Interviewer: The target is a DUF222 domain-containing protein from Saccharothrix.

Its sequence: MISDALARAFHLLDQDMLGYLDTVERLTDERESDDETVRAVARTEVPRLIAALRGTLTNHQADAFGLCLGCAPTWLDGRFTRTPWPCPVVDAAHAFLKDPDSIYPR

The starting minibinder: SEWSSRDTASTIKKAVPLLKELAGKTDSPELKKKTKEIVAEWEAIKDKASLEEFRRLGKLVFDLVMAYAAYQRAQ

Predicted structure:
């Protein structure tokens, strides 16, 4: 059984992704970084963040029947059920992009 | 820049012992071979400070963990 080693590996990768986001957020916070640092970090990381978000949303487009191409079918009531679009991934992305206060800690 | 290289390298450094543990437990020759290749690449570049090299290896580490997960689900 390798489940425990996999779980630790998943946690490490999750922390790596969250740590990257925290670092970019800190370095682009004008209260903590000078203008040149903000500009330099944004120049390299904004394109990467856009590519990550675009790639994620591209994988979760609707098919001709309005069902999400990226969400795994769910076993429900004796059959596999596909997720309607907008799916939870699209809903979350839309909510954050449309809320002007979503980038500030509560 | 140095902040990005250190963060990426730190993650790979922590991942290597986990990948070795997974390789010791798997019965997949392909996953064992990929693990040896990634560990060897880490040993070759760990003292260099190229952000691009660390980012590339970091992606390979991520992909390998996902391959272990997929293999386990197929068992």
């Amino acid at each position: 059984m390798i489940s425990d080693a996999l779980a630790r590996a998943f946690h490490l990768l999750d922390q790596d992704m969250l740590g990257y986001l925290d670092t970019v957020e800190r370095l682009t916070d004008e209260r903590e970084s000078d203008d040149e640092t903000v500009r330099a970090v944004a120049r390299t990381e904004v394109p990467r963040l856009i590519a990550a978000l675009r790639g994620t949303l591209t994988n979760h487009q609707a098919d001709a029947f309005g069902l999400c191409l990226g969400c795994a079918p769910t076993w429900l009531d004796g059959r596999f059920t596909r997720t309607p679009w907008p799916c939870p991934v699209v809903d979350a992305a839309h909510a954050f992009l449309k809320d002007p206060d979503s980038i500030y800690p509560r | 820049s140095e902040w990005s290289s250190r963060d990426t390298a730190s993650t790979i450094k922590k991942a290597v012992p986990l990948l070795k543990e997974l390789a010791g437990k798997t019965d997949s020759p392909e996953l064992k071979k990929k693990t040896k290749e990634i560990v060897a690449e880490w040993e070759a570049i760990k003292d260099k400070a190229s952000l691009e090299e660390f980012r590339r290896l970091g992606k390979l580490v991520f992909d390998l963990v996902m391959a272990y997960a997929a293999y386990q689900r197929a068992q």

Designer: The structures and changes in binding discussed here are all predictions, not measurements.

Interviewer: The first trial is Leu18→Arg, in the binder's first helix. What happens?

Designer: Predicted affinity falls sharply, so the starting design remains the baseline. Leu18 rests against the target's Arg8 and Ala9, but with arginine the binder cannot be placed reliably. Losing a hydrophobic contact and bringing a positive charge near Arg8 are plausible causes.

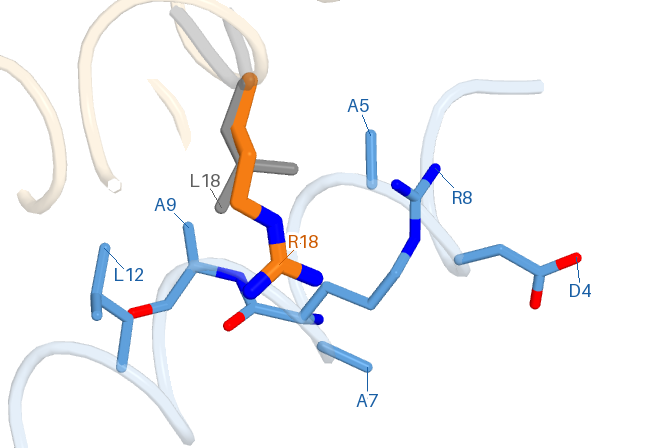
Leu18→Arg overlaid on the earlier design's pose, with the old side chain gray, the new one orange, and target residues including Arg8, Ala9 and Leu12 blue. In every panel, a dashed line is a polar contact in that particular model; some don't hold up in repeat predictions, and the text doesn't count them.

Interviewer: What about Thr11→Asn/Tyr68→Met, in the first and third helices?

Designer: The pair lowers predicted affinity. Asparagine keeps threonine's hydrogen bond and packing with the target's Asp16, while methionine loses tyrosine's faint touch on the target's Leu6. Such small differences don't explain the drop or show which replacement causes it.

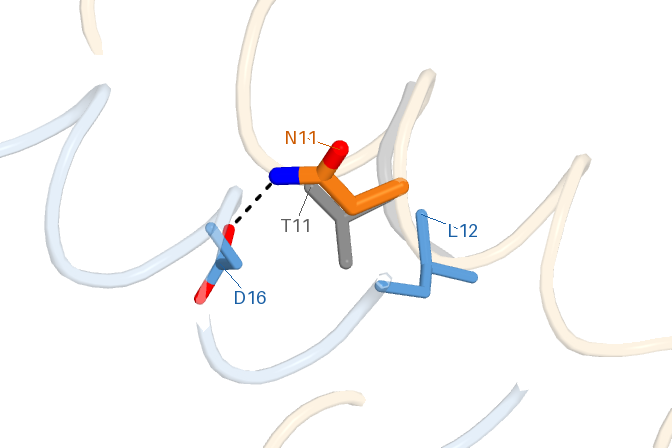
Thr11→Asn beside the target's Leu12 and Asp16.

Interviewer: And Leu22→Trp/Val65→Phe, on those same helices?

Designer: Predicted affinity falls a long way, and the binder's placement becomes uncertain. In the baseline, Leu22 nestles against the target's Ile2, Ala5 and Leu6, and Val65 against its Ala9, Phe10 and Leu13. Both replacements are hydrophobic but much larger, so one or both may overfill the space.

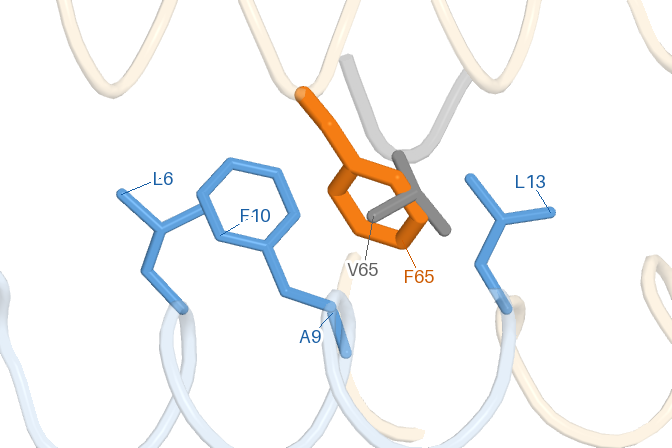
Val65→Phe with the target's Leu6, Ala9, Phe10 and Leu13.

Interviewer: What does Trp3→Glu do, near the start of the first helix?

Designer: It leaves predicted affinity about the same and isn't kept. Tryptophan lies against the target's Thr23 and Leu27, whereas glutamate forms a salt bridge with its Arg26. The charge pair seems to make up for the lost packing.

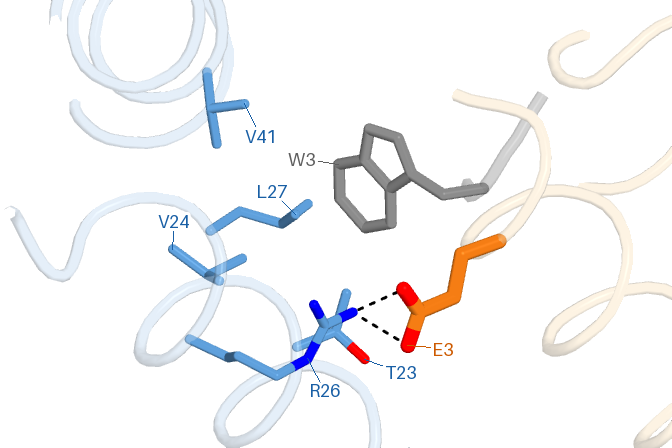
Trp3→Glu near the target's Thr23, Arg26 and Leu27.

Interviewer: How does Pro29→Glu/Tyr68→Phe fare?

Designer: Predicted affinity holds steady, and the baseline stands. Position 29, in the binder's second helix, has no lasting contact with the target as either residue. Phenylalanine grazes the target's Leu6 just as tyrosine does, which suggests the missing hydroxyl matters little.

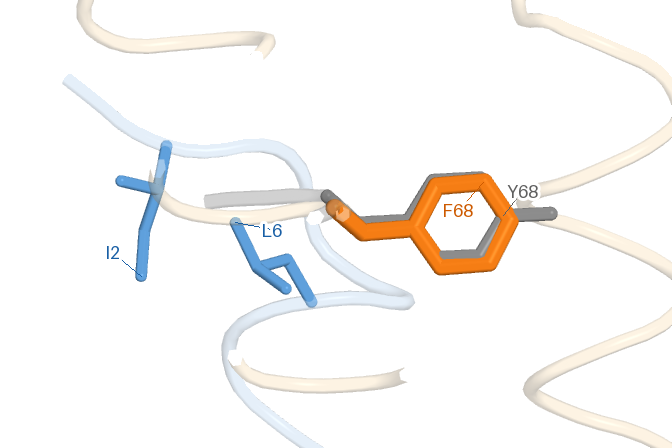
Tyr68→Phe beside the target's Ile2 and Leu6.

Interviewer: What comes of Phe62→Pro/Ala69→Glu, both in the third helix?

Designer: A fall in predicted affinity. Proline still touches the target's Leu13, and glutamate meets its Leu6 as well as the Phe10 that alanine contacts. Elsewhere, the binder's Arg55 loses its salt bridge to the target's Glu45. Proline may disturb the helix, and a carboxylate may sit poorly among hydrophobic side chains, but this trial cannot separate those effects.

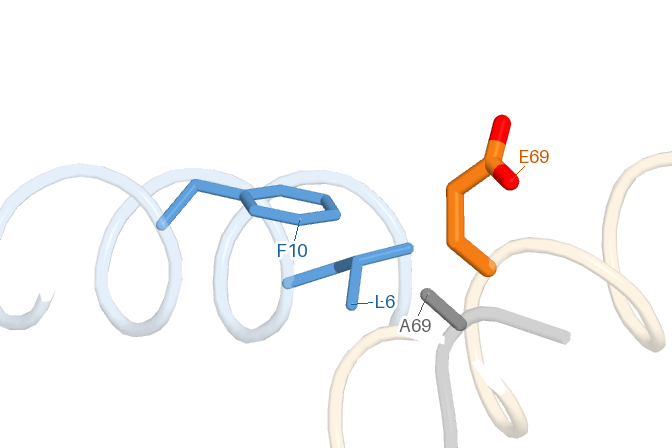
Ala69→Glu with the target's Leu6 and Phe10.

Interviewer: And Lys25→Glu, toward the end of the first helix?

Designer: Predicted affinity rises, and this becomes the baseline. Lysine leans on the target's Ile2, while glutamate hydrogen-bonds to Ser3 in the same loop. A carboxylate is a good hydrogen-bond acceptor, and that bond probably outweighs the lost packing, which includes the contact between the binder's Glu21 and the target's Ala5.

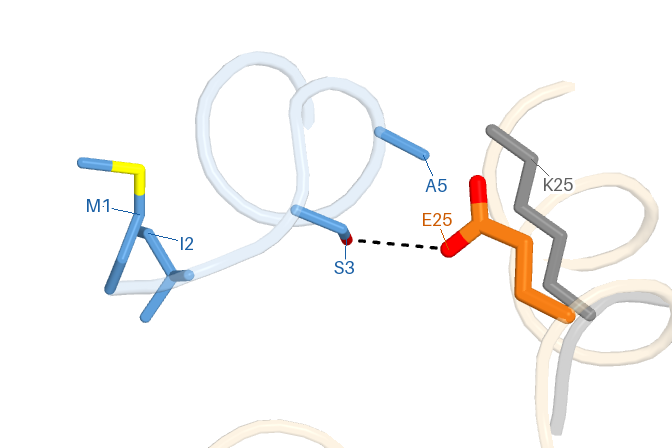
Lys25→Glu near the target's Ile2, Ser3 and Ala5.

Interviewer: With Glu25 in place, what does Trp3→Glu do?

Designer: There is no real change in predicted affinity, so tryptophan stays. Contact with the target's Thr23 and Leu27 again gives way to a salt bridge with its Arg26. The binder's Glu21 also regains the target's Ala5, with no evident net benefit.

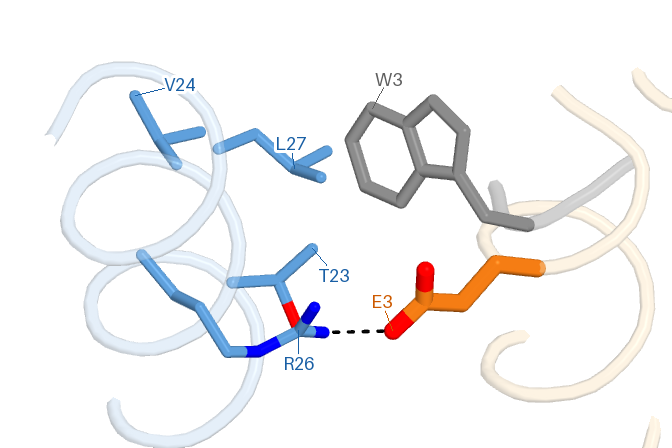
Trp3→Glu among the target's Thr23, Val24, Arg26 and Leu27.

Interviewer: How about Arg55→Glu, a charge reversal in the third helix?

Designer: Predicted affinity stays level, and arginine is retained. It forms a salt bridge with the target's Glu45 but also sits near the target's positive Arg48. Glutamate only brushes Arg48, so removing an attraction and a repulsion together may roughly cancel out.

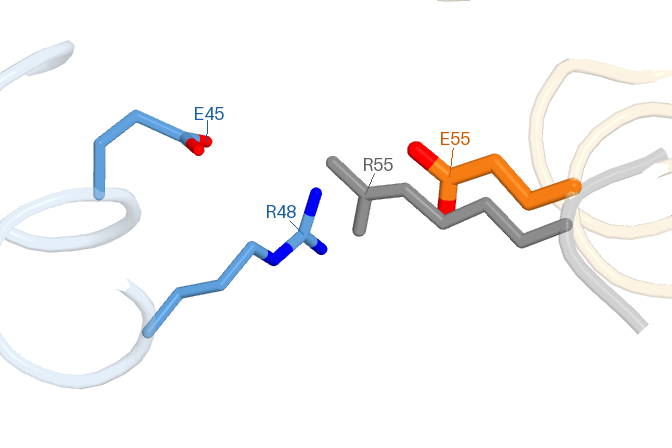
Arg55→Glu with the target's Glu45 and Arg48.

Interviewer: What happens with Leu18→Arg/Met66→Arg?

Designer: There is a steep fall in predicted affinity. The binder's Arg18 loses leucine's contact with the target's Ala9 and lies against its Arg8, putting like charges together. In the third helix, Arg66 gives up methionine's contact with the target's Phe10. The first trial suggests Arg18 could account for much of this, but the share of Arg66 is unknown.

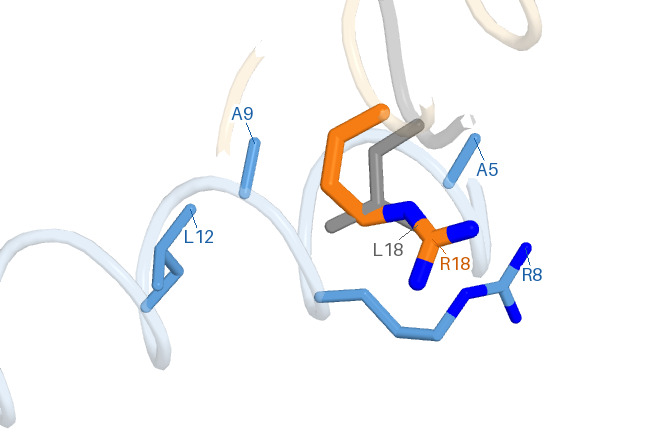
Leu18→Arg near the target's Ala5, Arg8, Ala9 and Leu12.

Interviewer: And Phe62→Arg?

Designer: This raises predicted affinity, so Arg62 joins Glu25 in the baseline. Like phenylalanine, arginine rests on the target's Leu13, presumably through the hydrocarbon part of its long side chain. Elsewhere, the binder's Trp3 picks up the target's Val24. These contacts don't clearly explain the gain.

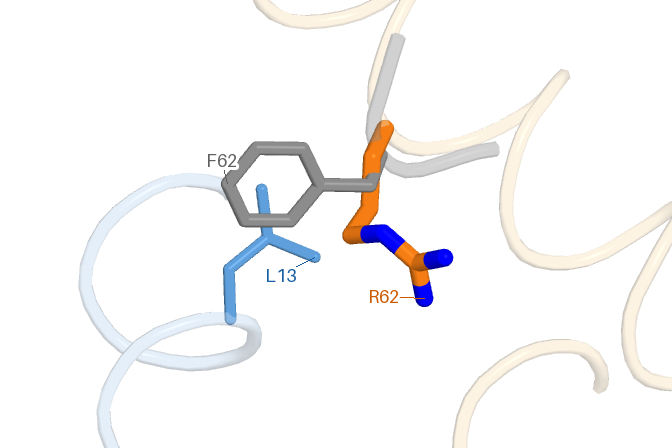
Phe62→Arg beside the target's Leu13.

Interviewer: What is the effect of Leu22→Ala?

Designer: Predicted affinity falls heavily. In this baseline, leucine touches the target's Ala5 and Leu6, while alanine reaches only Leu6. Nearby, the binder's Leu18 loses the target's Leu12, and the binder's Glu21 loses its salt bridge to Arg8. Alanine probably leaves a gap that unsettles this stretch, and new contacts from the binder's Met66 and Tyr68 don't compensate.

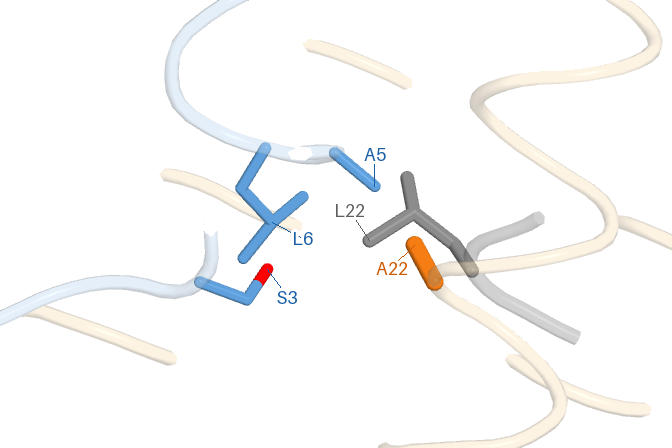
Leu22→Ala with the target's Ser3, Ala5 and Leu6.

Interviewer: How does Trp3→Glu fare on the baseline carrying Arg62?

Designer: Predicted affinity is essentially unchanged, and the replacement isn't carried forward. Tryptophan now spreads across the target's Tyr20, Thr23, Val24, Leu27 and Glu45. Glutamate leaves that patch for the target's Arg26, and the binder's Asp7 gains a hydrogen bond to Thr23. Polar contacts again appear to offset lost packing.

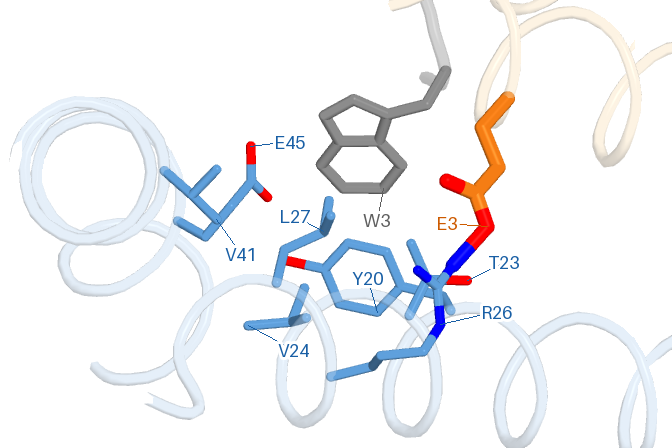
Trp3→Glu with target residues including Tyr20, Thr23, Val24, Arg26 and Leu27.

Interviewer: What about Lys14→Glu/Leu22→His, both in the first helix?

Designer: Together they bring a large fall in predicted affinity. Glutamate keeps lysine's contact with the target's Leu12. Histidine touches the target's Leu6 and hydrogen-bonds to its Ser3 but loses Ala5, and the salt bridge from the binder's Glu21 to Arg8 disappears. The resemblance to Leu22→Ala suggests a poor fit for the polar ring, though the charge reversal at position 14 could also contribute.

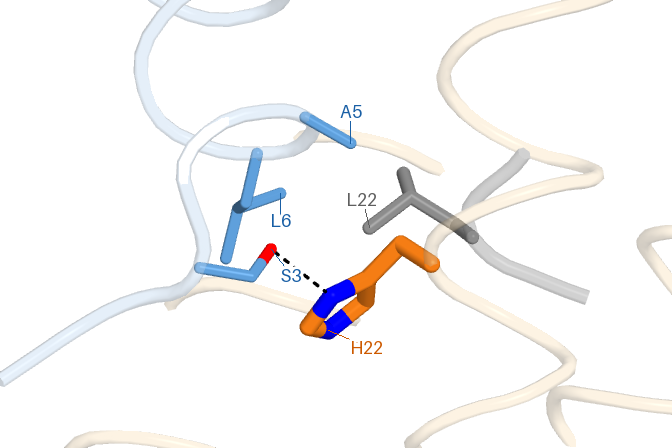
Leu22→His near the target's Ser3, Ala5 and Leu6.

Interviewer: And Trp3→Glu/Ser4→Phe, side by side in the first helix?

Designer: Predicted affinity rises, and both enter the baseline. Serine has no stable contact, but phenylalanine settles against the target's Tyr20, Thr23, Val24, Leu27, Val41 and Glu45, covering the largely hydrophobic patch that tryptophan vacates. The binder's Glu3, Asp7 and Arg55 make polar contacts with the target's Arg26, Thr23 and Glu45, respectively. Since Trp3→Glu alone is neutral on the same baseline, adding Phe4 makes the difference, probably by supplying aromatic packing alongside the salt bridge. Whether it would help without Glu3 is untested.

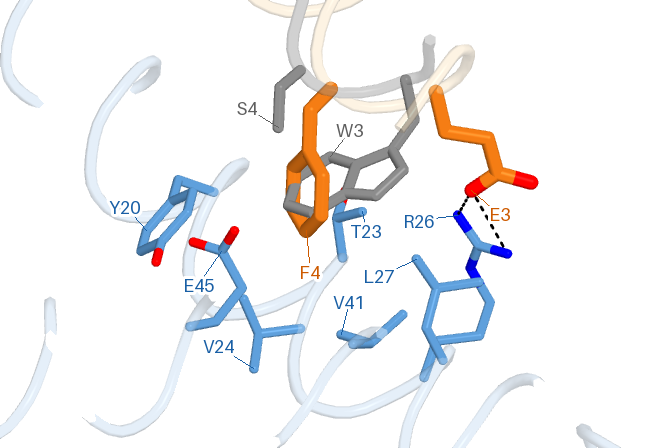
Trp3→Glu/Ser4→Phe with the target's Tyr20, Thr23, Val24, Arg26, Leu27, Val41 and Glu45.

Interviewer: What does Leu18→Arg do on this baseline?

Designer: It lowers predicted affinity, so leucine stays. Arginine again loses the target's Ala9 and sits against its positive Arg8, and the binder's Thr11 slips off the target's Leu12. The drop is less severe than in the first trial, perhaps because the rest of the interface now offers more support.

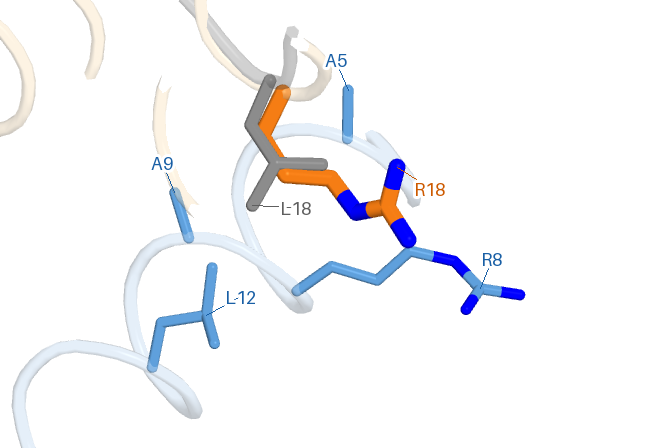
Leu18→Arg beside the target's Ala5, Arg8, Ala9 and Leu12.

Interviewer: Which design ranks best overall?

Designer: The one carrying Trp3→Glu/Ser4→Phe/Lys25→Glu/Phe62→Arg. Its predicted affinity is far above that of the starting design, and its interface is modelled with confidence.

Its sequence: SEEFSRDTASTIKKAVPLLKELAGETDSPELKKKTKEIVAEWEAIKDKASLEEFRRLGKLVRDLVMAYAAYQRAQ

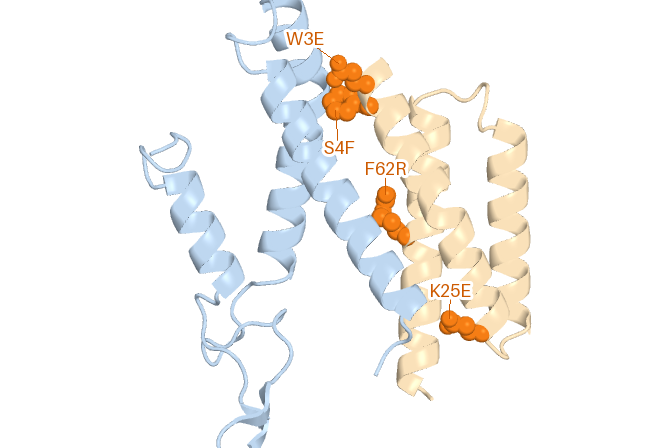
The whole final complex, with the target pale blue, the binder pale orange, and side chains that differ from the start as orange spheres.

Interviewer: So what does this target want from a binder?

Designer: The predictions favor hydrophobic packing from the binder's first and third helices, flanked by polar contacts. In the first helix, that means an aromatic ring at position 4 for the patch around the target's Tyr20, Val24 and Leu27, leucine at 18 against its Arg8 and Ala9, and leucine at 22 against its Ala5 and Leu6. Glutamate is favored at 25 for the target's Ser3, and at 3 for its Arg26 when Phe4 is present. The binder's Asp7, Thr11 and Glu21 add polar contacts with the target's Thr23, Asp16 and Arg8, though none is tested alone.

In the third helix, the best design keeps compact Val65 and Ala69 against the target's Phe10. Arginine is favored over phenylalanine at 62, while 55 accepts either arginine or glutamate.

The clearest things to avoid, by these predictions, are arginine at 18, facing the target's Arg8, and shrinking Leu22 to alanine. Bulky rings at 22 or 65, histidine at 22, proline at 62 and glutamate at 69 also look unfavorable, though that evidence comes only from paired replacements.